# Design review: a minibinder for a DNA repair methyltransferase

The starting design is a helical minibinder of 70 residues with no reliably predicted seat on its target, methylated-DNA--protein-cysteine methyltransferase from Pseudomonadota. Nothing here is measured: all structures and effects on binding come from a model.

Target: MKLYIEWIESPLGTLLAAATPEALHLLEFIDDEDMRNARLGALRIRYPELQVAAEAGRSGYEPLAQLRLQLAEYFRGERRAFDLPLAYPGTAFQEKVWKLLLQIPYGETWSYRELAARAGNDKAGRAVGTANGMNPISIVIPCHRVINANGALGGYGGGLWRKRLLLDLERRQGRMEFERRVNGAG

Starting binder: MSERDRRIAAALDFVDNNLDDFDPAERLIAGWVRYYAETKALGTTDLSDAIADRQLSRLEALVEEKKRAQ

Structure prediction before any mutation:
């Protein structure tokens, strides 16, 4: 399988994106060169035909081109949902959790307990938390929207500072949309 | 109060008093600095001062850009 990767700069740091012509497979924050090298090494083992999109020419691959556009819109507060073909193979349980995450509306959160209940066992909080943390496609599969029932953030693979800032972005835009609708009605 | 703390307070004060001049992406830069300041005050920050100084400089440049646009 031929996999293309691209580095995408964002207000919250550098993202590594990986896609085939058919779907986005990976989106994750990369904080330093050691992490970058470890992730590339792991990807080359799993995908022997790894290709790097030319920085100056930008990839013409539709999922990466669309991702770049939609992420820019998301960070500007102009996009609330992503329209991208996704591939996230995992265990049956992992895929179930990740599909449930896609149902959490922009600007809202579920608790780990709520996620566990929807996954079929409301006592499986740690198991859903682990699956949530193994989300291969950050932001687009919105694992940041899952928090503890008491309001504490829990964990986030990109760091709790990113989780907080993503939630703040979405809550402010959600509040602004509500205010515009109410004020426009009257 | 350190020089860094004074610079953070001044930059965030400008952002808070001019929030509508900052788009959501620009507010994330300020949010990064606010997160650092809050977690450092609690003794829980996982962010180095060197990283914080770079982000503070980004925020200060943005604040100066907004001041010129006024």
């Amino acid at each position: 399988m031929k996999l293309y990767i691209e580095w995408i700069e964002s207000p919250l740091g550098t993202l590594l994106a990986a896609a085939t012509p058919e779907a986005l497979h990976l989106l994750e924050f990369i904080d330093d060169e050691d992490m970058r090298n470890a992730r590339l090494g792991a990807l080359r083992i799993r995908y022997p035909e790894l290709q790097v999109a030319a920085e100056a020419g930008r990839s013409g691959y539709e999922p990466l081109a669309q991702l770049r556009l939609q992420l820019a819109e998301y960070f500007r507060g102009e996009r609330r949902a992503f329209d991208l073909p996704l591939a996230y193979p995992g265990t049956a349980f992992q895929e179930k959790v990740w599909k449930l995450l896609l149902q959490i509306p922009y600007g809202e959160t579920w608790s780990y307990r709520e996620l566990a209940a929807r996954a079929g066992n409301d006592k499986a909080g740690r198991a859903v938390g682990t699956a949530n943390g193994m989300n291969p496609i950050s932001i687009v599969i919105p694992c940041h929207r899952v928090i503890n029932a008491n309001g504490a953030l829990g964990g986030y693979g990109g760091g709790l500072w990113r989780k907080r800032l993503l939630l703040d972005l979405e809550r402010r835009q959600g509040r602004m949309e509500f205010e515009r609708r109410v004020n426009g009605a009257g | 109060m350190s020089e860094r703390d004074r610079r953070i307070a001044a930059a965030l004060d400008f952002v808070d008093n001019n929030l509508d001049d900052f788009d959501p992406a620009e507010r994330l830069i300020a949010g990064w600095v606010r997160y650092y300041a809050e977690t450092k005050a609690l003794g829980t920050t996982d962010l180095s001062d060197a990283i914080a100084d770079r982000q503070l400089s980004r925020l200060e440049a943005l604040v100066e850009e907004k001041k010129r646009a006024q």

Each mutant is made from, and compared with, the incumbent, the best binder so far.

## 1. Asn17Arg

Asn17, in binder helix 1, has no assignable contacts. Replacing its amide with a long, positively charged side chain leaves the ranking about the same. The binder's placement remains uncertain, and the starting design stays.

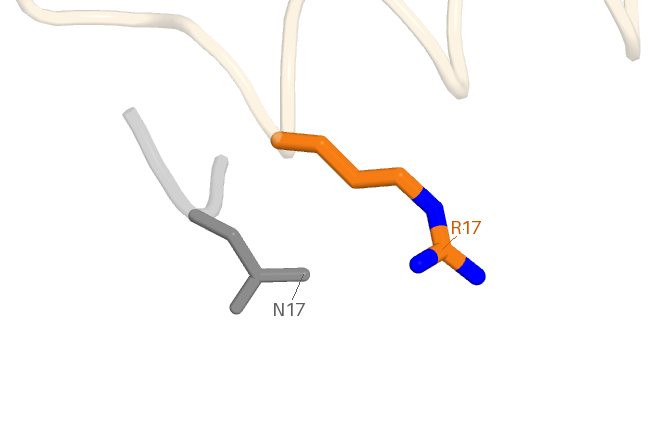
Asn17Arg, with the old side chain gray and the new one orange; target residues, blue in close-ups, are too distant to appear. Each close-up shows one of several predicted models, with close polar atoms joined by dashes; some don't hold up in repeat predictions, and the text doesn't count them.

## 2. Pro24Gln/Leu28Ala

Both residues lie early in helix 2, with no defined partners. The mutant ranks lower and is dropped. It too lacks a dependable pose, so contacts cannot explain the decline.

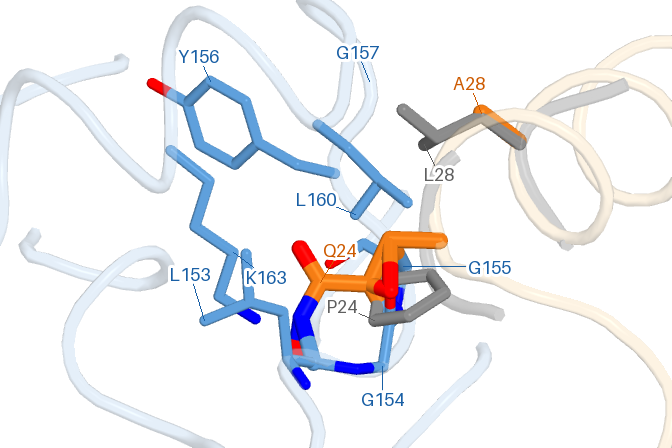
Pro24Gln/Leu28Ala, with the old binder overlaid on the new pose, near target Tyr156, Leu160 and Lys163.

## 3. Gly31Leu

A hydrophobic side chain is added at Gly31 in helix 2, whose contacts are likewise unknown. The ranking hardly moves, and the incumbent stands. Leucine generally suits helices better than glycine, but the binder still finds no clear site.

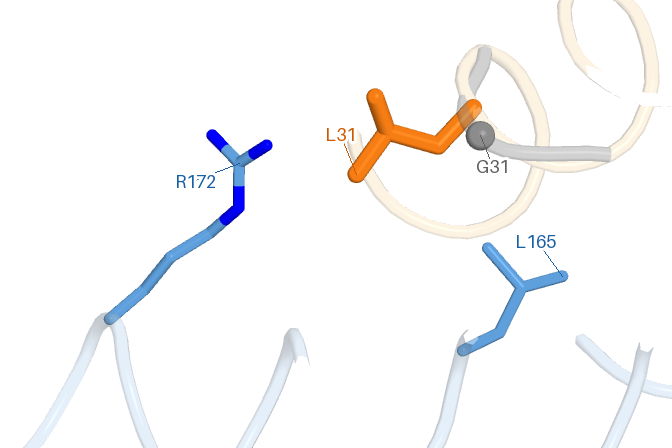
Gly31Leu beside target Leu165 and Arg172.

## 4. Trp32Ile

Trp32, in helix 2 and without established contacts, gives way to a smaller aliphatic residue. This is predicted to stabilize the complex greatly, and the mutant becomes the incumbent. The binder now has a defined pose, with Ile32 against target Leu12, Trp161 and Leu165. The indole is probably too bulky for this hydrophobic patch.

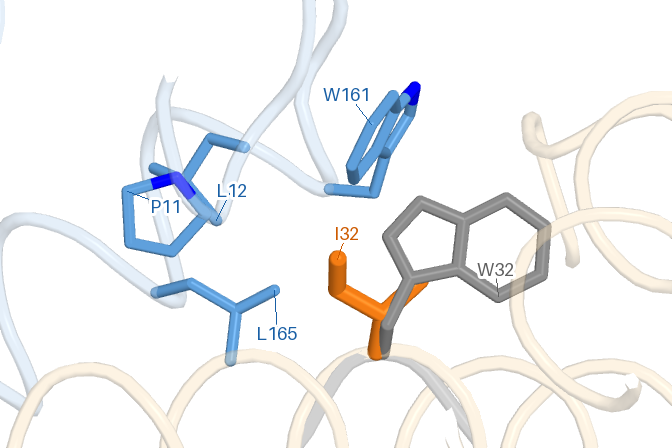
Trp32Ile among target Pro11, Leu12, Trp161 and Leu165.

## 5. Pro24Lys

Binder Pro24 rests against target Arg76. The lysine mutant ranks about level and is not kept. Lys24 reaches target Leu169 and Met176 as well as Arg76, but extra contact from a flexible side chain seems to add little.

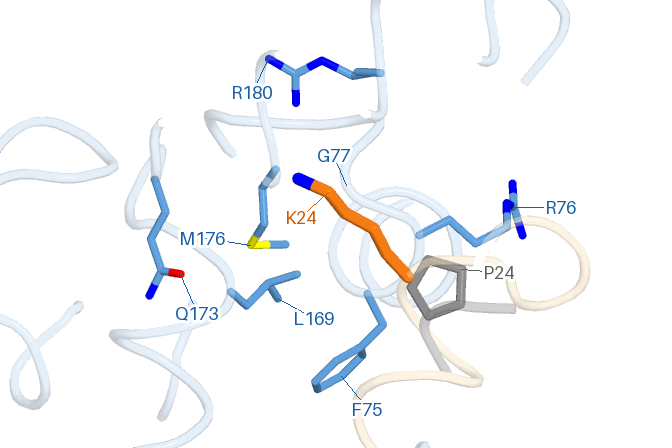
Pro24Lys near target Arg76, Leu169 and Met176.

## 6. Asn17Arg/Leu47Val

Asn17 makes no lasting target contact, while Leu47, in the loop between helices 2 and 3, leans on target Trp161. The pair ranks higher, and both mutations carry forward. Val47 still meets Trp161 and Arg17 gains no steady partner, so the contacts leave the gain unexplained. Arg17 made little difference alone, but that mutant lacked a defined pose and cannot settle the credit.

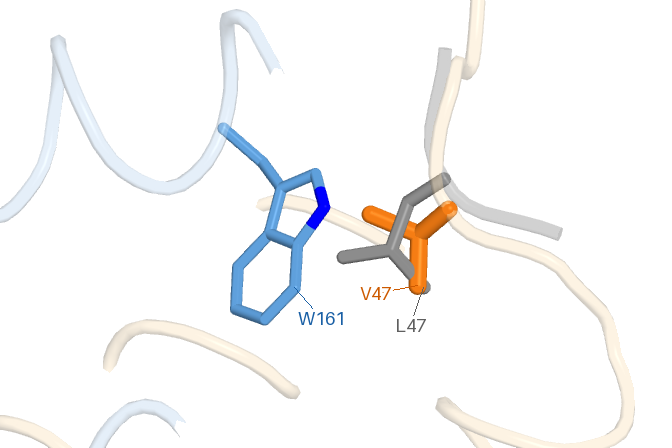
Leu47Val beside target Trp161.

## 7. Asp46Ser

In the same loop, Asp46 hydrogen-bonds to the backbone of target Leu160 and Trp161 and lies against Trp161. Serine is predicted to destabilize the complex, so aspartate stays. Ser46 only grazes those residues. They begin a target helix, where exposed backbone amides likely favor a carboxylate over a short, neutral hydroxyl.

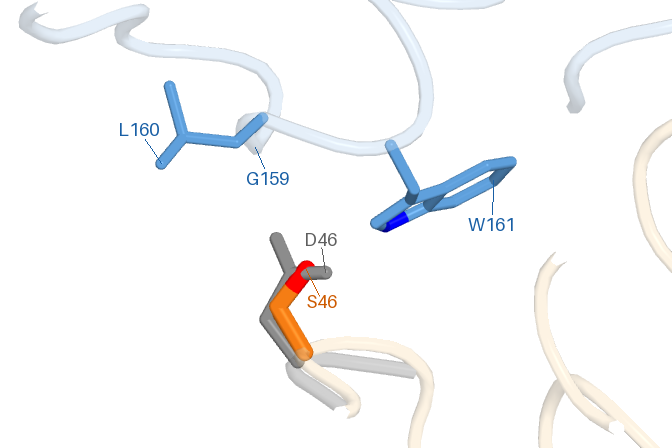
Asp46Ser with target Gly159, Leu160 and Trp161.

## 8. Pro24Arg/Ile51Val

Pro24 touches target Arg76, and Ile51, in helix 3, contacts target Asp31 and Trp161. This mutant ranks far lower and is discarded. Arg24 keeps Arg76 and adds packing and a hydrogen bond to the backbone at target Leu169, while Val51 retains both partners. Since lysine is tolerated at position 24, looser packing by valine is a plausible cause, though neither mutation is tested alone.

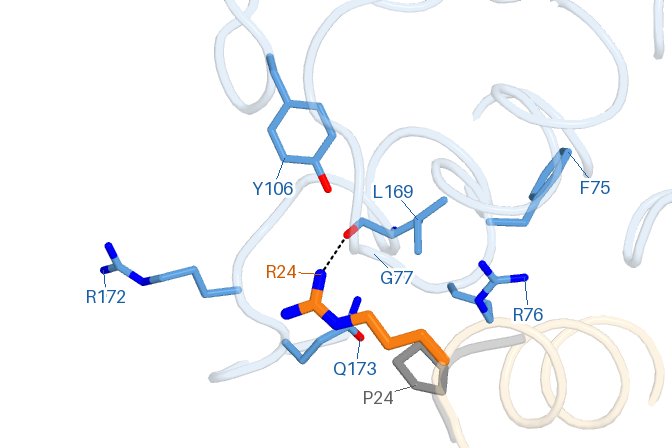
Pro24Arg near target Arg76, Leu169 and Gln173.

## 9. Ile29Leu/Ile51Trp

Ile29, in helix 2, sits on target Pro11, while Ile51 spans target Asp31 and Trp161. Together the mutations are predicted to destabilize the complex severely, and neither is kept. Leu29 loses steady contact, and Trp51 meets only Trp161. Binder Pro24 gains target Gln173, but binder Arg58 loses its hydrogen bonds to the backbone of target Ser10 and Pro11. Either altered shape may disturb how the helices sit.

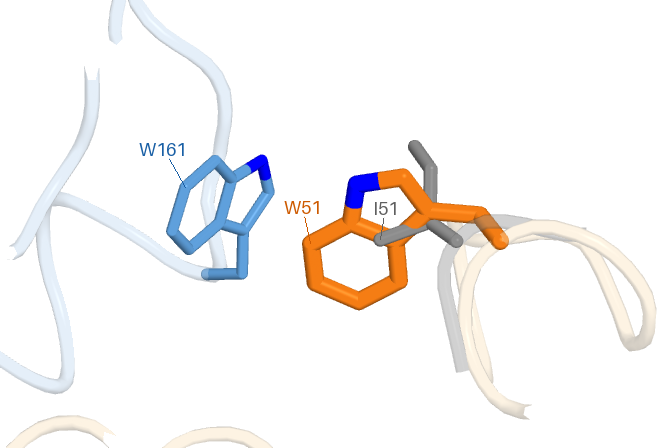
Ile51Trp beside target Trp161, with the old binder overlaid on the new pose.

## 10. Ile32Phe

Ile32 nestles against target Leu12, Trp161 and Leu165. With phenylalanine the design ranks lower, leaving the incumbent in place. Phe32 keeps only Trp161, which binder Ile51 no longer contacts, although binder Gln55 gains a hydrogen bond to the backbone of target Pro11. The ring probably crowds the site.

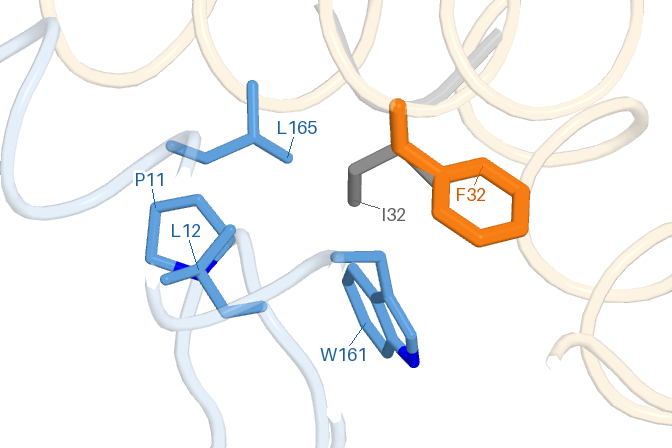
Ile32Phe among target Pro11, Leu12, Trp161 and Leu165.

## 11. Ile32Ala

The same isoleucine, touching target Leu12, Trp161 and Leu165, is trimmed to a methyl group. The change is predicted to stabilize the complex and gives a new incumbent. Ala32 contacts only Trp161, and binder Gln55 hydrogen-bonds to the backbone of target Pro11. That bond also appears with phenylalanine, so it cannot by itself explain the gain. A small, helix-favoring residue may let helix 2 sit more comfortably.

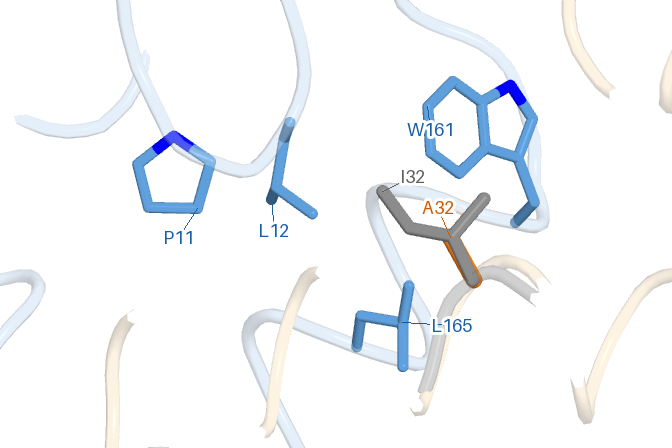
Ile32Ala among target Pro11, Leu12, Trp161 and Leu165.

## 12. Ala25Leu/Ala32Tyr

Ala25, in helix 2, lies against target Phe75 and Arg76 and shares a backbone-to-backbone hydrogen bond with Phe75; Ala32 touches target Trp161. The enlarged pair ranks far lower and is set aside. The binder can no longer be placed reliably. Crowding is likely, and could arise at either position.

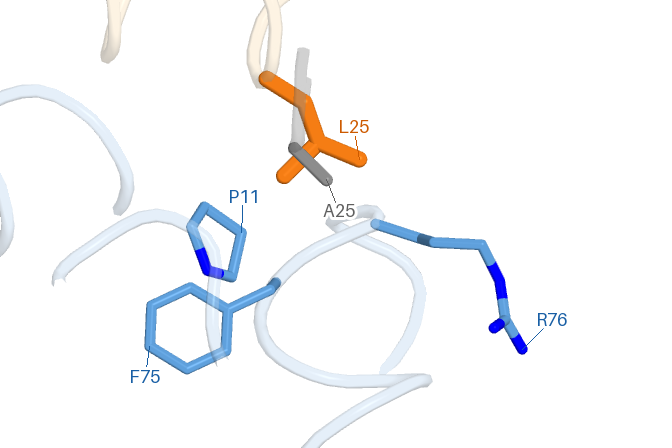
Ala25Leu near target Pro11, Phe75 and Arg76.

## 13. Tyr35Ser/Gln55Ser

Tyr35, in helix 2, rests on target Trp161 and Arg164, and Gln55, in helix 3, bonds to the backbone of target Pro11. The two serines are predicted to destabilize the complex and are not retained. Ser35 merely brushes the target, and Ser55 has no steady partner. Binder Asp46 also stops packing against target Leu160, and binder Arg58 lets go of Pro11. Serine probably lacks the reach needed at one or both sites.

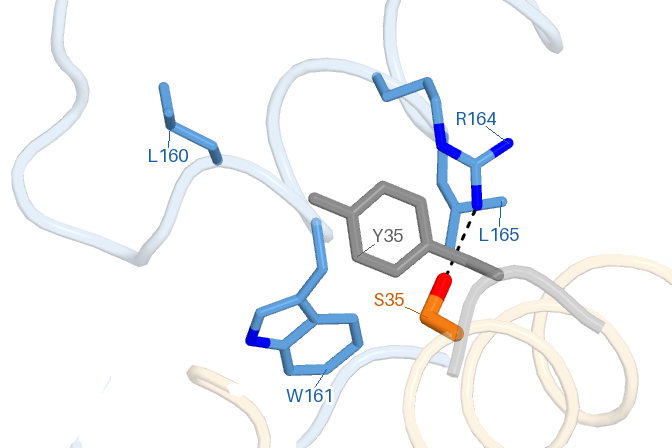
Tyr35Ser with target Leu160, Trp161, Arg164 and Leu165.

## 14. Arg27Gln/Ile29Tyr

In helix 2, Arg27 skims target Arg172 and Ile29 contacts target Pro11. The ranking is essentially unchanged, so the incumbent remains. Both new residues keep those contacts, while binder Arg58 loses its hold on target Ser10 and Pro11. That hold may be dispensable, or the mutations may compensate for it.

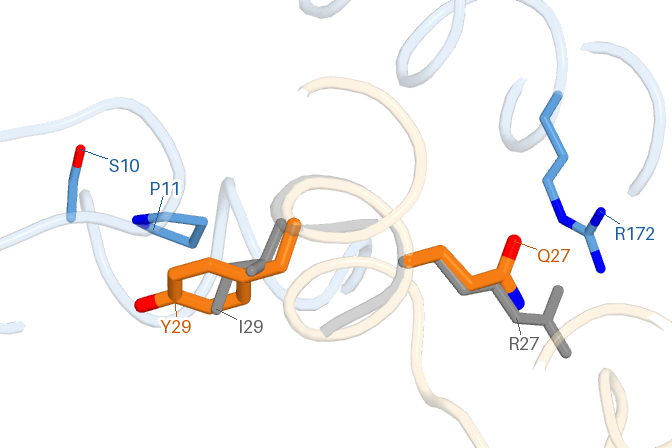
Arg27Gln/Ile29Tyr near target Ser10, Pro11 and Arg172.

## 15. Ala32Asn

Ala32, against target Trp161, becomes a polar amide. The mutant ranks far lower, and alanine stays. Asn32 touches target Trp161 and Leu165 and bonds to the backbone of target Pro11, but binder Gln55 loses its own bond there and binder Ile51 leaves Trp161. Burying an amide in hydrophobic surroundings likely costs more than the new bond returns.

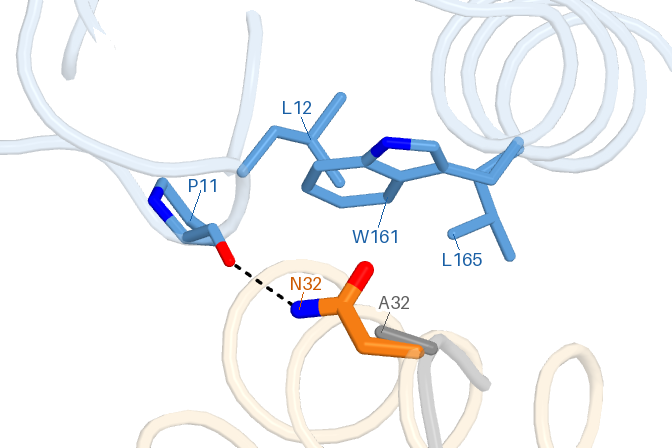
Ala32Asn among target Pro11, Leu12, Trp161 and Leu165.

## 16. Leu28Tyr

Leu28 fits among target Pro11, Leu12, Phe75, Leu165 and Leu169. Tyrosine is predicted to destabilize the complex strongly and is rejected. Tyr28 lies along target Leu165, Asp168 and Leu169, bonding to the backbone of the latter two, but abandons Pro11, Leu12 and Phe75. Its longer, polar-tipped side chain apparently cannot fit the hydrophobic pocket.

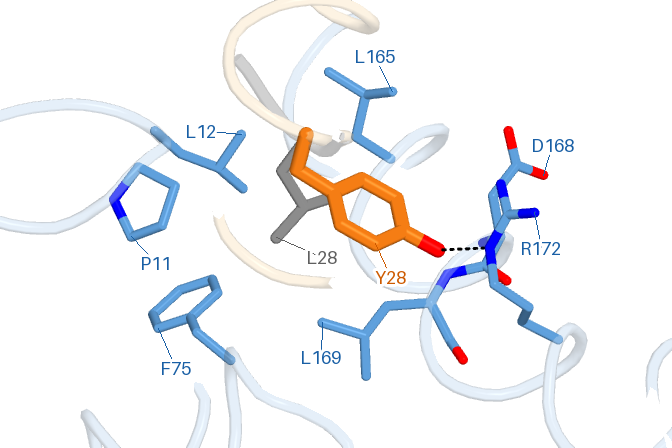
Leu28Tyr with target Pro11, Leu12, Phe75, Leu165, Asp168 and Leu169.

## 17. Tyr35Pro

Proline replaces the Tyr35 ring that lies against target Trp161 and Arg164. The design ranks far lower, and the incumbent holds. Pro35 makes only a glancing contact with Arg164. Lost aromatic packing and strain in helix 2 probably both contribute.

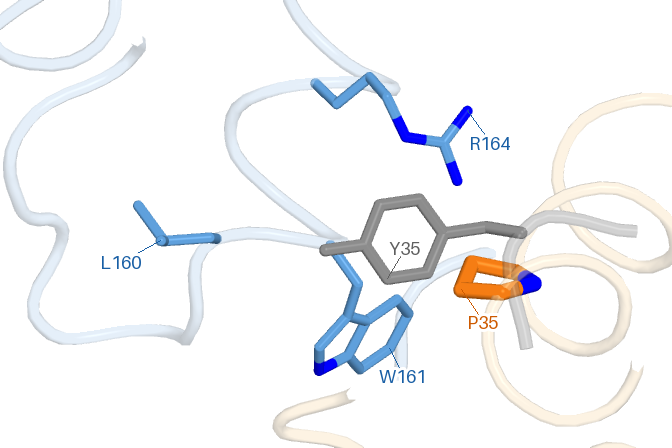
Tyr35Pro near target Leu160, Trp161 and Arg164.

## The resulting design and what the target wants

The best design is mutant 11, which carries Asn17Arg/Trp32Ala/Leu47Val relative to the start. It ranks far higher than the start and has a confidently predicted interface.

Final binder: MSERDRRIAAALDFVDRNLDDFDPAERLIAGAVRYYAETKALGTTDVSDAIADRQLSRLEALVEEKKRAQ

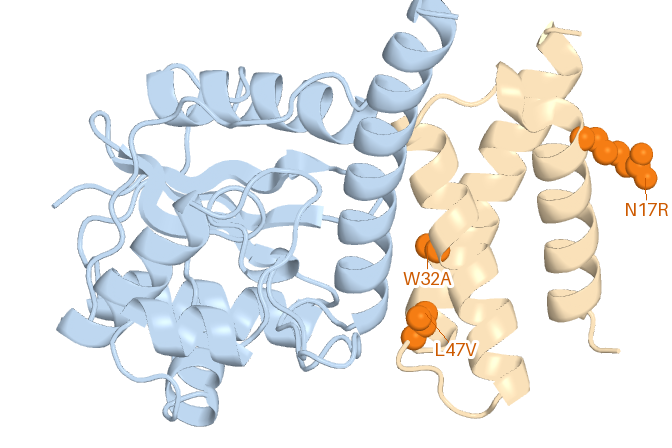
The final complex, with the target pale blue, the binder pale orange and side chains that differ from the start as orange spheres.

The predictions favor an interface built on binder helix 2. Leu28 fills the hydrophobic pocket around target Leu12, Phe75 and Leu165, and Tyr35 covers target Trp161 and Arg164. Binder position 32 does best small and nonpolar, with alanine ahead of isoleucine. Ala25, close to the backbone of target Phe75, probably should stay small too.

In the binder's loop, the predictions favor Asp46 against the backbone of target Leu160 and Trp161. Binder Val47 and Ile51 add aliphatic packing around that tryptophan, although the evidence for both comes from paired mutations. Binder Arg54 bonds to the target backbone at Asp31, and binder Gln55 and Arg58 do so around Pro11, with their individual value unresolved.

Binder positions 24, 27 and 29 tolerate some substitutions without predicted gain. The changes to avoid are aromatic bulk or a polar amide at 32, tyrosine at 28, proline at 35, serine at 46 and, less certainly, resizing Ile51.